# Nanobody substitutions against an SRPBCC domain-containing protein

The target is an SRPBCC domain-containing protein from Oscillatoriales.

Target sequence: MTSLYTDIEINVPKQKVWQILFHKQQWKYWNTFLFDCDSTLRFEQGKEVFLSLRRLPNEEETEFEPLVTQVQPGVCLSWVSSIPGFRSECVFDLQEIGVGRTKYVHKHSYSGMLSRVFLPFIREDELRGIKRMAWELKRYAEGF

Starting nanobody, numbered sequentially along the chain: EVQLVESGGGLVQAGGSLRLSCVASGITLSLIYNAWYRQPPGNERDWVATIEVFFRKYADSVKGRFTVSRDNAKNTLYLQMNSLEPEDTATYYCWDKFNKIWGQGTLVTVSS

Backbone model:
């Protein structure tokens, strides 16, 4: 299993970070990594959503339909995407680390035999995208 | 012999739909990178759509109208084409990047 990971401190309460992250319909106003493709689908455990991503800022959007695995308000949002031989898990974690201070963690985990072939082609760009989103969330949440 | 065979092309009126299939023989399609390209008469081969594992990308000219998919059990790549326009007229090819092979193509003609 290979993981891509970033964290960042955001100087607002975790409930505010959660609301910004959870409202995928509003991602278009701040997020250049992840985009909502169907606003009628909500983050609900056991249901799919329709999203796209850009690993690099000027790339074509790449569409996918992950299955939501965890919705813990103010704490954790996770989803999985898989085919035979390849599984990708995305986890967002929020931790209160002080009054009005949140630690935001965004992690992608990959497993299965095909991950050895696929991951070398995308890992650097995916990590750039993950870090870019973390900074954009911080800026937006803090009012920049 | 390893080859990709496209089918499902034909003559259709503008606004119509077609579903193209690409079946691999002699080899399993890779689960990593498969694509559709098209070559309009007298022009270069243009990228149409890509499926990369479970990610999908589309050329701007077909976004919202075409859908690429794959059925791993049938070793088949699909292109669902809706709301066809005359400029979609082309020979459509499937591509498997991992095995580095092209299909022989299937002609789609869209009449006004």
């Amino acid at each position: 299993m290979t993981s891509l990971y970033t964290d960042i401190e955001i100087n607002v309460p975790k409930q505010k970070v959660w609301q910004i992250l959870f409202h995928k319909q509003q991602w278009k106003y701040w997020n250049t990594f992840l985009f909502d493709c169907d606003s009628t689908l909500r983050f609900e455990q056991g249901k799919e959503v329709f999203l796209s991503l850009r690993r690099l800022p000027n790339e074509e959007e790449t569409e996918f339909e992950p299955l939501v695995t965890q919705v813990q308000p103010g704490v954790c949002l996770s989803w999985v995407s898989s085919i035979p031989g390849f599984r990708s898990e995305c986890v967002f974690d929020l931790q209160e680390i002080g009054v009005g201070r949140t630690k935001y963690v965004h992690k992608h985990s990959y497993s299965g035999m095909l991950s050895r072939v696929f991951l070398p082609f995308i890992r650097e760009d995916e990590l750039r995208g993950i870090k870019r989103m973390a900074w954009e969330l911080k800026r937006y949440a803090e009012g920049f | 012999e390893v080859q990709l065979v496209e089918s499902g092309g034909g003559l259709v009126q503008a606004g119509g739909s077609l579903r193209l299939s690409c079946v691999a023989s002699g080899i399993t399609l890779s689960l990593i990178y498969n694509a559709w390209y098209r070559q309009p008469p007298g022009n270069e081969r243009d990228w149409v759509a890509t499926i990369e594992v479970f990610f999908r990308k589309y050329a701007d000219s077909v976004k919202g109208r075409f859908t690429v998919s794959r059925d791993n059990a049938k070793n088949t790549l699909y292109l669902q084409m809706n709301s066809l326009e005359p400029e979609d007229t082309a020979t459509y090819y499937c591509w498997d990047k991992f095995n580095k092979i092209w299909g022989q193509g299937t002609l789609v003609t869209v009449s006004s």

All structures and binding outcomes here come from prediction, not measurement.

## 1. Position 54

The first variant changes binder phenylalanine 54 to methionine in CDR2, where the ring contacts target Ser81, Ser82, Ile83, Phe86 and Ser88. After this substitution, the binder is predicted to bind tighter than the starting design and becomes the reference.

Met54 keeps these contacts except Ser88. Binder Phe55 trades target Leu53 for Phe86, and binder Glu52 loses its salt bridge to target Arg55. A flexible side chain may let the loop settle better.

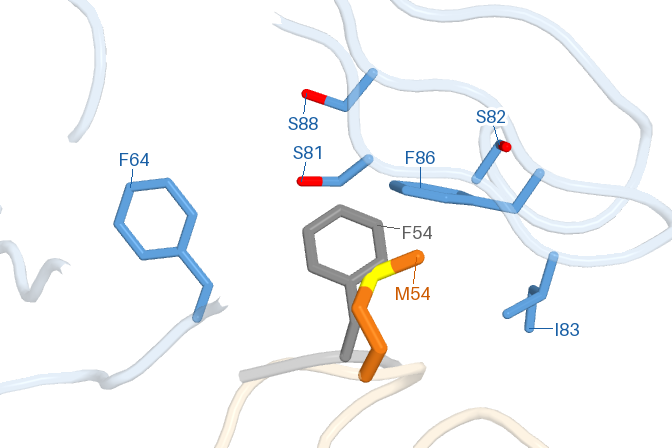
Phenylalanine 54 (gray) to methionine (orange), with target residues including Ser81, Ile83 and Phe86 (blue). Here and below, any dashes link polar atoms that lie close in one sampled model; the text goes by what most predictions agree on, which may be fewer bonds.

## 2. Positions 31 and 55

This variant changes leucine 31 to asparagine in CDR1 and phenylalanine 55 to valine in CDR2. Leu31 touches target Leu114, while Phe55 meets target Thr62, Phe64, Phe86 and Phe118. With both substitutions, predicted binding weakens sharply.

The complex cannot be modelled reliably. Both substitutions remove hydrophobic surface, and either could be responsible.

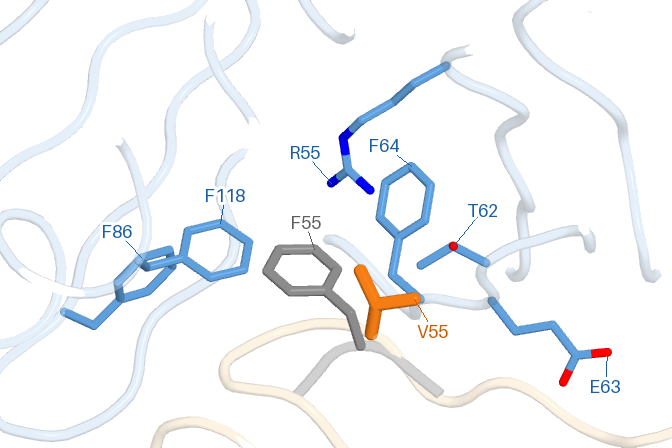
Phenylalanine 55 to valine, overlaid on the reference pose, with target Phe64, Phe86 and Phe118.

## 3. Positions 53 and 55

The substitutions are valine 53 to isoleucine and phenylalanine 55 to tyrosine. Both original CDR2 residues touch target Phe86 and Phe118, and Val53 also meets target Ile83. The variant is predicted to outperform the reference and replaces it.

Ile53 additionally reaches target Leu114, Tyr55 keeps the ring's partners, and binder Leu31 gains target Ile83. Fuller hydrophobic packing may explain the gain, though neither substitution is isolated.

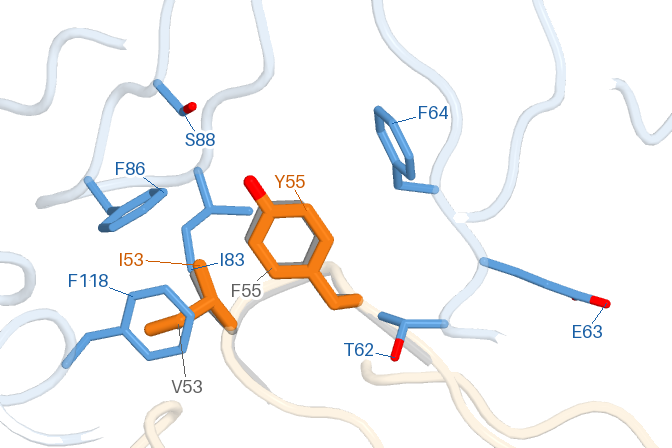
Valine 53 to isoleucine and phenylalanine 55 to tyrosine, with target Phe64, Ile83, Phe86 and Phe118.

## 4. Positions 57 and 58

This variant changes lysine 57 to asparagine and tyrosine 58 to arginine, at CDR2 positions resting against target Thr62 and Glu63, respectively. With these in place, the binder is expected to bind much worse.

Asn57 hydrogen-bonds to target Thr62 and the Glu61 backbone, and Arg58 forms a salt bridge with target Glu63. These apparently favorable contacts do not explain the loss.

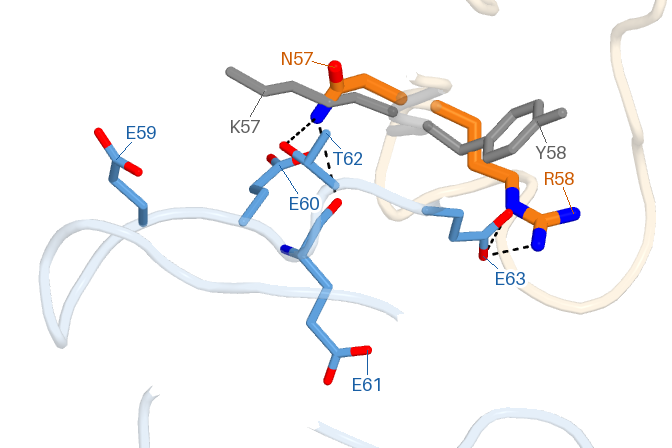
Lysine 57 to asparagine and tyrosine 58 to arginine, with target Glu61, Thr62 and Glu63.

## 5. Position 98

In CDR3, phenylalanine 98 to tyrosine adds a hydroxyl to a ring lying against target Val117. After this substitution, the binder is predicted to bind more loosely.

Tyr98 makes no persistent target contact, perhaps because the hydroxyl is poorly accommodated beside a nonpolar side chain.

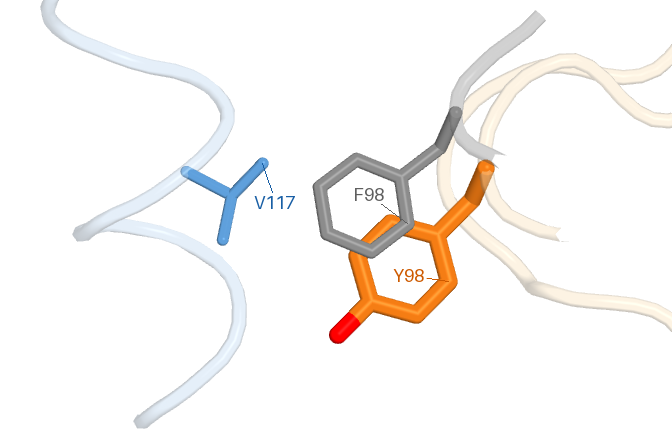
Phenylalanine 98 to tyrosine, with target Val117.

## 6. Position 55

Tyrosine 55 to glycine removes the ring that contacts target Thr62, Phe64, Phe86 and Phe118. With this substitution, computed binding weakens.

Gly55 only grazes target Thr62, Glu63 and Phe64, and binder Glu52 loses target Phe118. Lost aromatic packing is the likely cause.

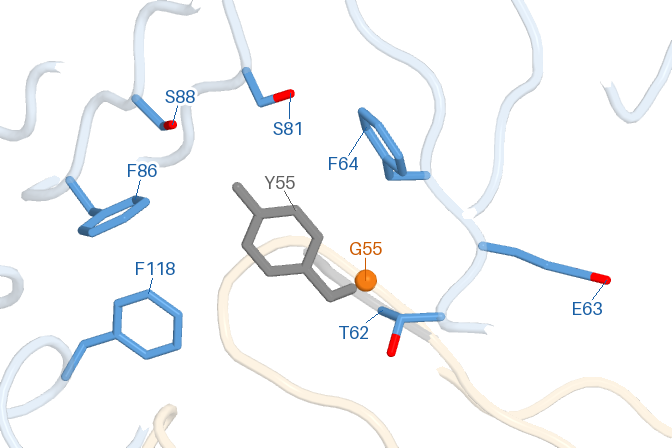
Tyrosine 55 to glycine, with target Thr62, Phe64, Phe86 and Phe118.

## 7. Positions 53 and 56

This variant changes isoleucine 53 to leucine and arginine 56 to lysine in CDR2. Ile53 contacts target Ile83, Phe86, Leu114 and Phe118. Arg56 makes a backbone-to-backbone hydrogen bond with target Glu63 and a salt bridge with target Glu65. The variant is predicted to perform like the reference, which is retained.

Leu53 keeps the same partners, Lys56 keeps only the backbone bond, and binder Leu31 gains target Pro84. The salt bridge may be dispensable, or its loss may be offset.

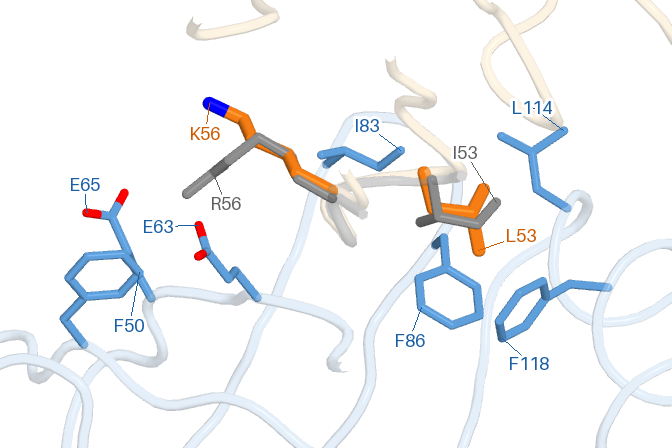
Isoleucine 53 to leucine and arginine 56 to lysine, with target Glu63, Glu65, Phe86 and Phe118.

## 8. Position 54

Methionine 54 to asparagine alters the side chain that, in the current reference, touches target Ser81, Ser82 and Phe86. With asparagine in place, the binder is expected to bind far worse.

Asn54 contacts only target Ile83, and binder Ile53 loses target Leu114. A short polar amide probably cannot reproduce methionine's packing.

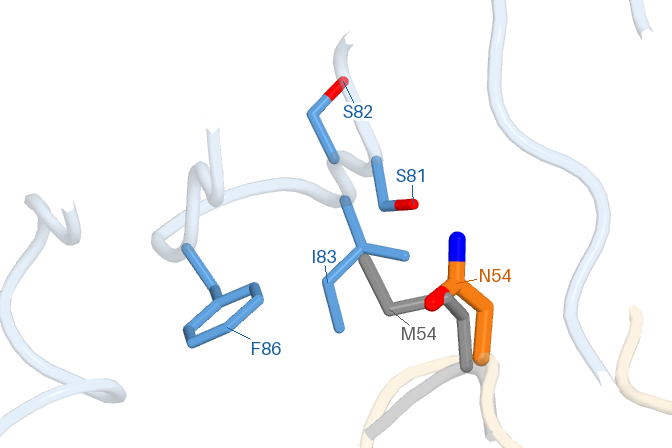
Methionine 54 to asparagine, with target Ser81, Ser82, Ile83 and Phe86.

## 9. Position 55

Tyrosine 55 to leucine puts an aliphatic side chain where the ring meets target Thr62, Phe64, Phe86 and Phe118. After this substitution, the binder is predicted to bind much more loosely.

No dependable binding geometry emerges. Hydrophobicity alone appears insufficient here, and a flat ring may suit the target's phenylalanines better.

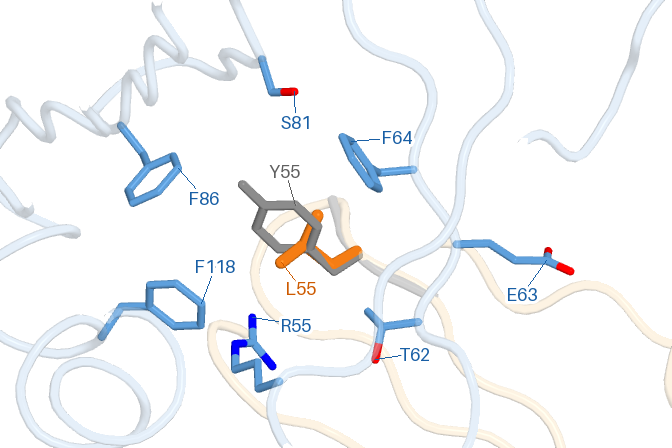
Tyrosine 55 to leucine, with target Phe64, Phe86 and Phe118.

## 10. Positions 30 and 98

The substitutions are serine 30 to glycine in CDR1 and phenylalanine 98 to arginine. Ser30 brushes target Leu114, and Phe98 rests on target Val117. With both changes, predicted binding falls steeply.

The binder's placement is uncertain. A charge beside Val117 is plausibly unfavorable, but glycine could also loosen CDR1.

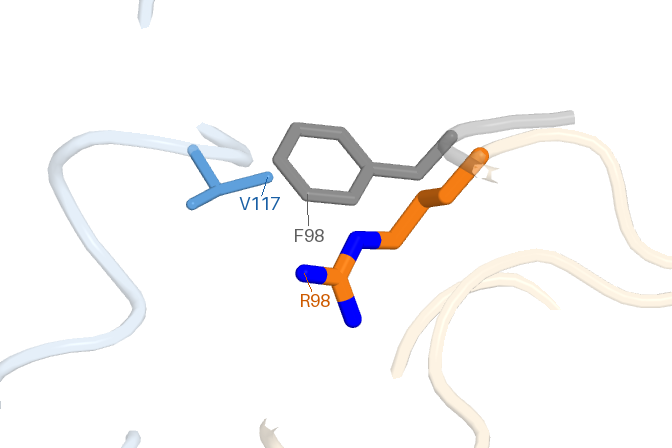
Phenylalanine 98 to arginine, with target Val117.

## 11. Positions 54 and 55

Methionine 54 to tyrosine and tyrosine 55 to methionine swap two neighbors that both touch target Phe86. The variant is predicted to underperform the reference.

Tyr54 meets target Phe64, Ser81, Phe86 and Ser88, and binder Lys57 gains target Glu60. Met55 keeps target Thr62 and Phe64 but loses Phe86 and Phe118. A ring at 54 apparently does not replace one at 55.

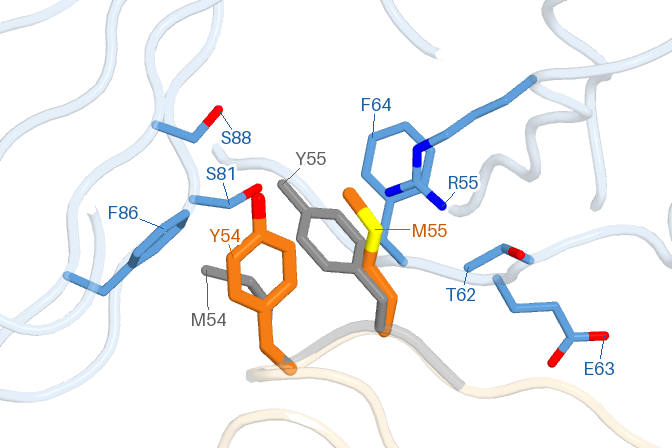
Methionine 54 to tyrosine and tyrosine 55 to methionine, with target Thr62, Phe64, Ser81 and Phe86.

## 12. Positions 54 and 57

This variant changes methionine 54 to threonine and lysine 57 to histidine. Met54 touches target Ser81, Ser82 and Phe86, and Lys57 touches target Thr62. With this pair in place, the binder is expected to bind worse.

Those contacts persist. Thr54 adds target Ile83, His57 hydrogen-bonds to target Thr62, and binder Lys63 gains a salt bridge to target Glu60. The contacts leave the decline unexplained.

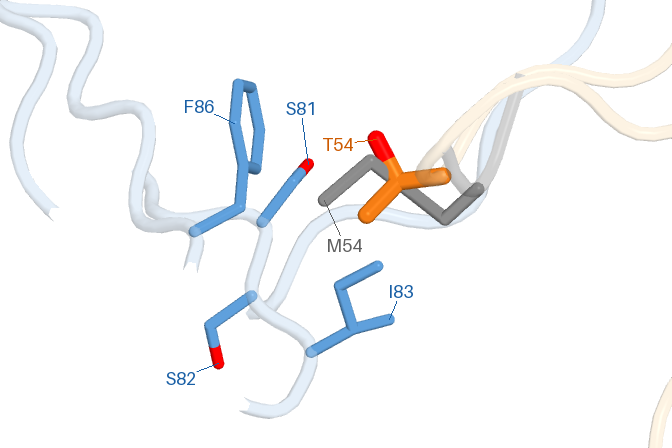
Methionine 54 to threonine, with target Ser81, Ser82, Ile83 and Phe86.

## 13. Positions 53 and 56

Isoleucine 53 to asparagine accompanies arginine 56 to lysine. Ile53 sits among target Ile83, Phe86, Leu114 and Phe118, while Arg56 engages target Glu63 and Glu65. After these substitutions, the binder is predicted to bind far more loosely.

No reliable complex is obtained. Because Lys56 is tolerated alongside leucine in variant 7, the likelier cause is polar asparagine in a hydrophobic patch.

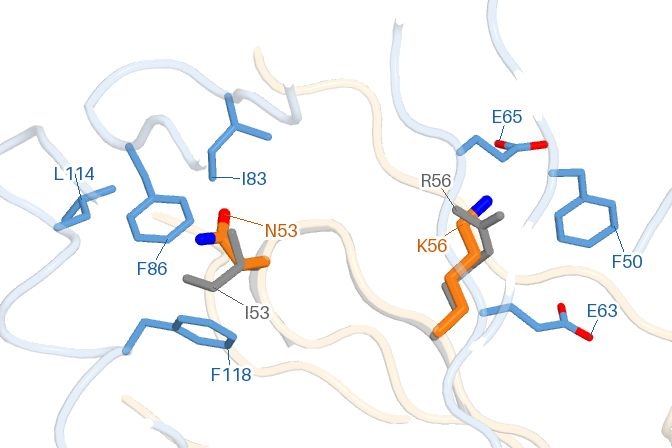
Isoleucine 53 to asparagine and arginine 56 to lysine, with target Glu65, Ile83, Phe86 and Leu114.

## 14. Positions 56 and 58

This variant changes arginine 56 to glutamine and tyrosine 58 to glycine. Both original residues contact target Glu63, and Arg56 also pairs with target Glu65. With these substitutions, computed binding weakens greatly.

The modelled pose is too uncertain to assign contacts. Losing the charge, the ring or backbone rigidity could disturb pairing with the target backbone.

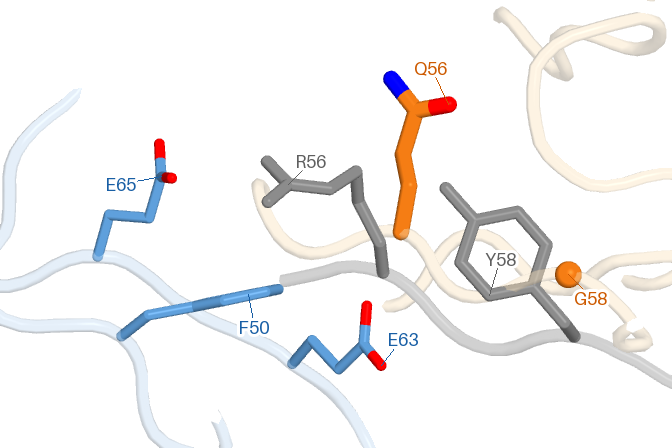
Arginine 56 to glutamine and tyrosine 58 to glycine, with target Phe50, Glu63 and Glu65.

## 15. Positions 55 and 58

Tyrosine 55 to isoleucine and tyrosine 58 to lysine replace rings facing the target's phenylalanine cluster and Glu63, respectively. The variant is predicted to underperform the reference by a wide margin.

The binder cannot be placed with confidence. This resembles the other variants with branched aliphatic residues at 55, although Lys58 may contribute.

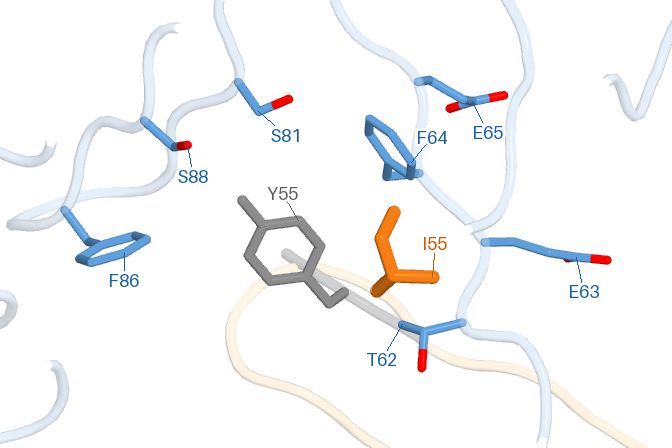
Tyrosine 55 to isoleucine, with target Thr62, Phe64 and Phe86.

## 16. Positions 31 and 57

The substitutions are leucine 31 to isoleucine and lysine 57 to arginine. Leu31 contacts target Ile83 and Leu114, and Lys57 contacts target Thr62. With both in place, the binder is expected to bind better and becomes the reference.

Ile31 only skims its partners, while Arg57 keeps Thr62 but lies near the like-charged target Arg55. Binder Asp60 no longer sits close to target Glu60. Relief of that repulsion may help, but the contacts offer no clear explanation, and neither substitution can be credited alone.

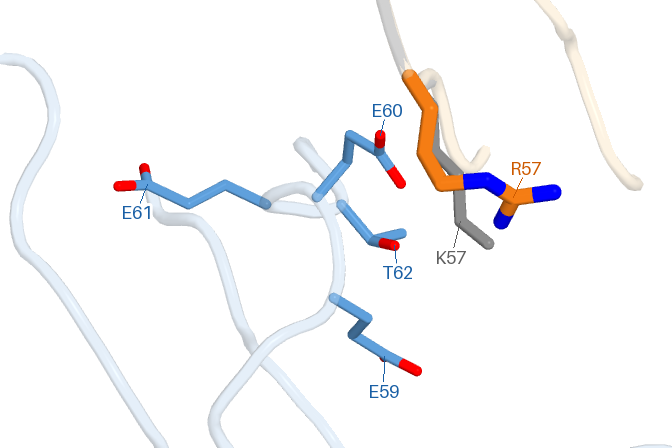
Lysine 57 to arginine, with target Glu59, Glu60, Glu61 and Thr62.

## Final design and target preferences

Variant 16 is the best overall, carrying Ile31, Ile53, Met54, Tyr55 and Arg57. Its interface is modelled with confidence, and it is predicted to bind far better than the starting design.

Final sequence: EVQLVESGGGLVQAGGSLRLSCVASGITLSIIYNAWYRQPPGNERDWVATIEIMYRRYADSVKGRFTVSRDNAKNTLYLQMNSLEPEDTATYYCWDKFNKIWGQGTLVTVSS

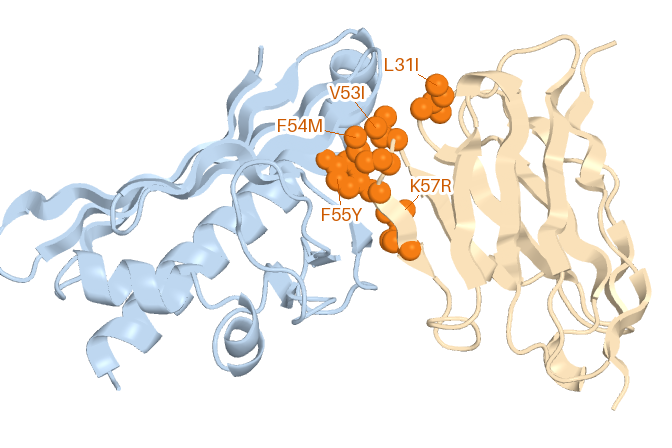
The final complex, with the target pale blue, the binder pale orange and side chains that differ from the start as orange spheres.

The predictions favor a CDR2 that fills the hydrophobic surface formed by target Phe64, Ile83, Phe86, Leu114 and Phe118. That means isoleucine or leucine at binder position 53, flexible methionine at 54 and an aromatic ring at 55. In CDR3, phenylalanine is preferred at 98, where it joins binder Ile32 against target Val117.

Along target Thr62 to Glu65, the favored designs keep a backbone hydrogen bond from arginine or lysine at binder position 56, a long basic residue at 57 and tyrosine at 58, although these preferences rest on paired substitutions.

The predictions disfavor short polar residues at 53 or 54, loss of the rings at 55 or 58, and added polarity at 98. Extra hydrogen bonds and salt bridges do not by themselves signal better predicted binding to this target.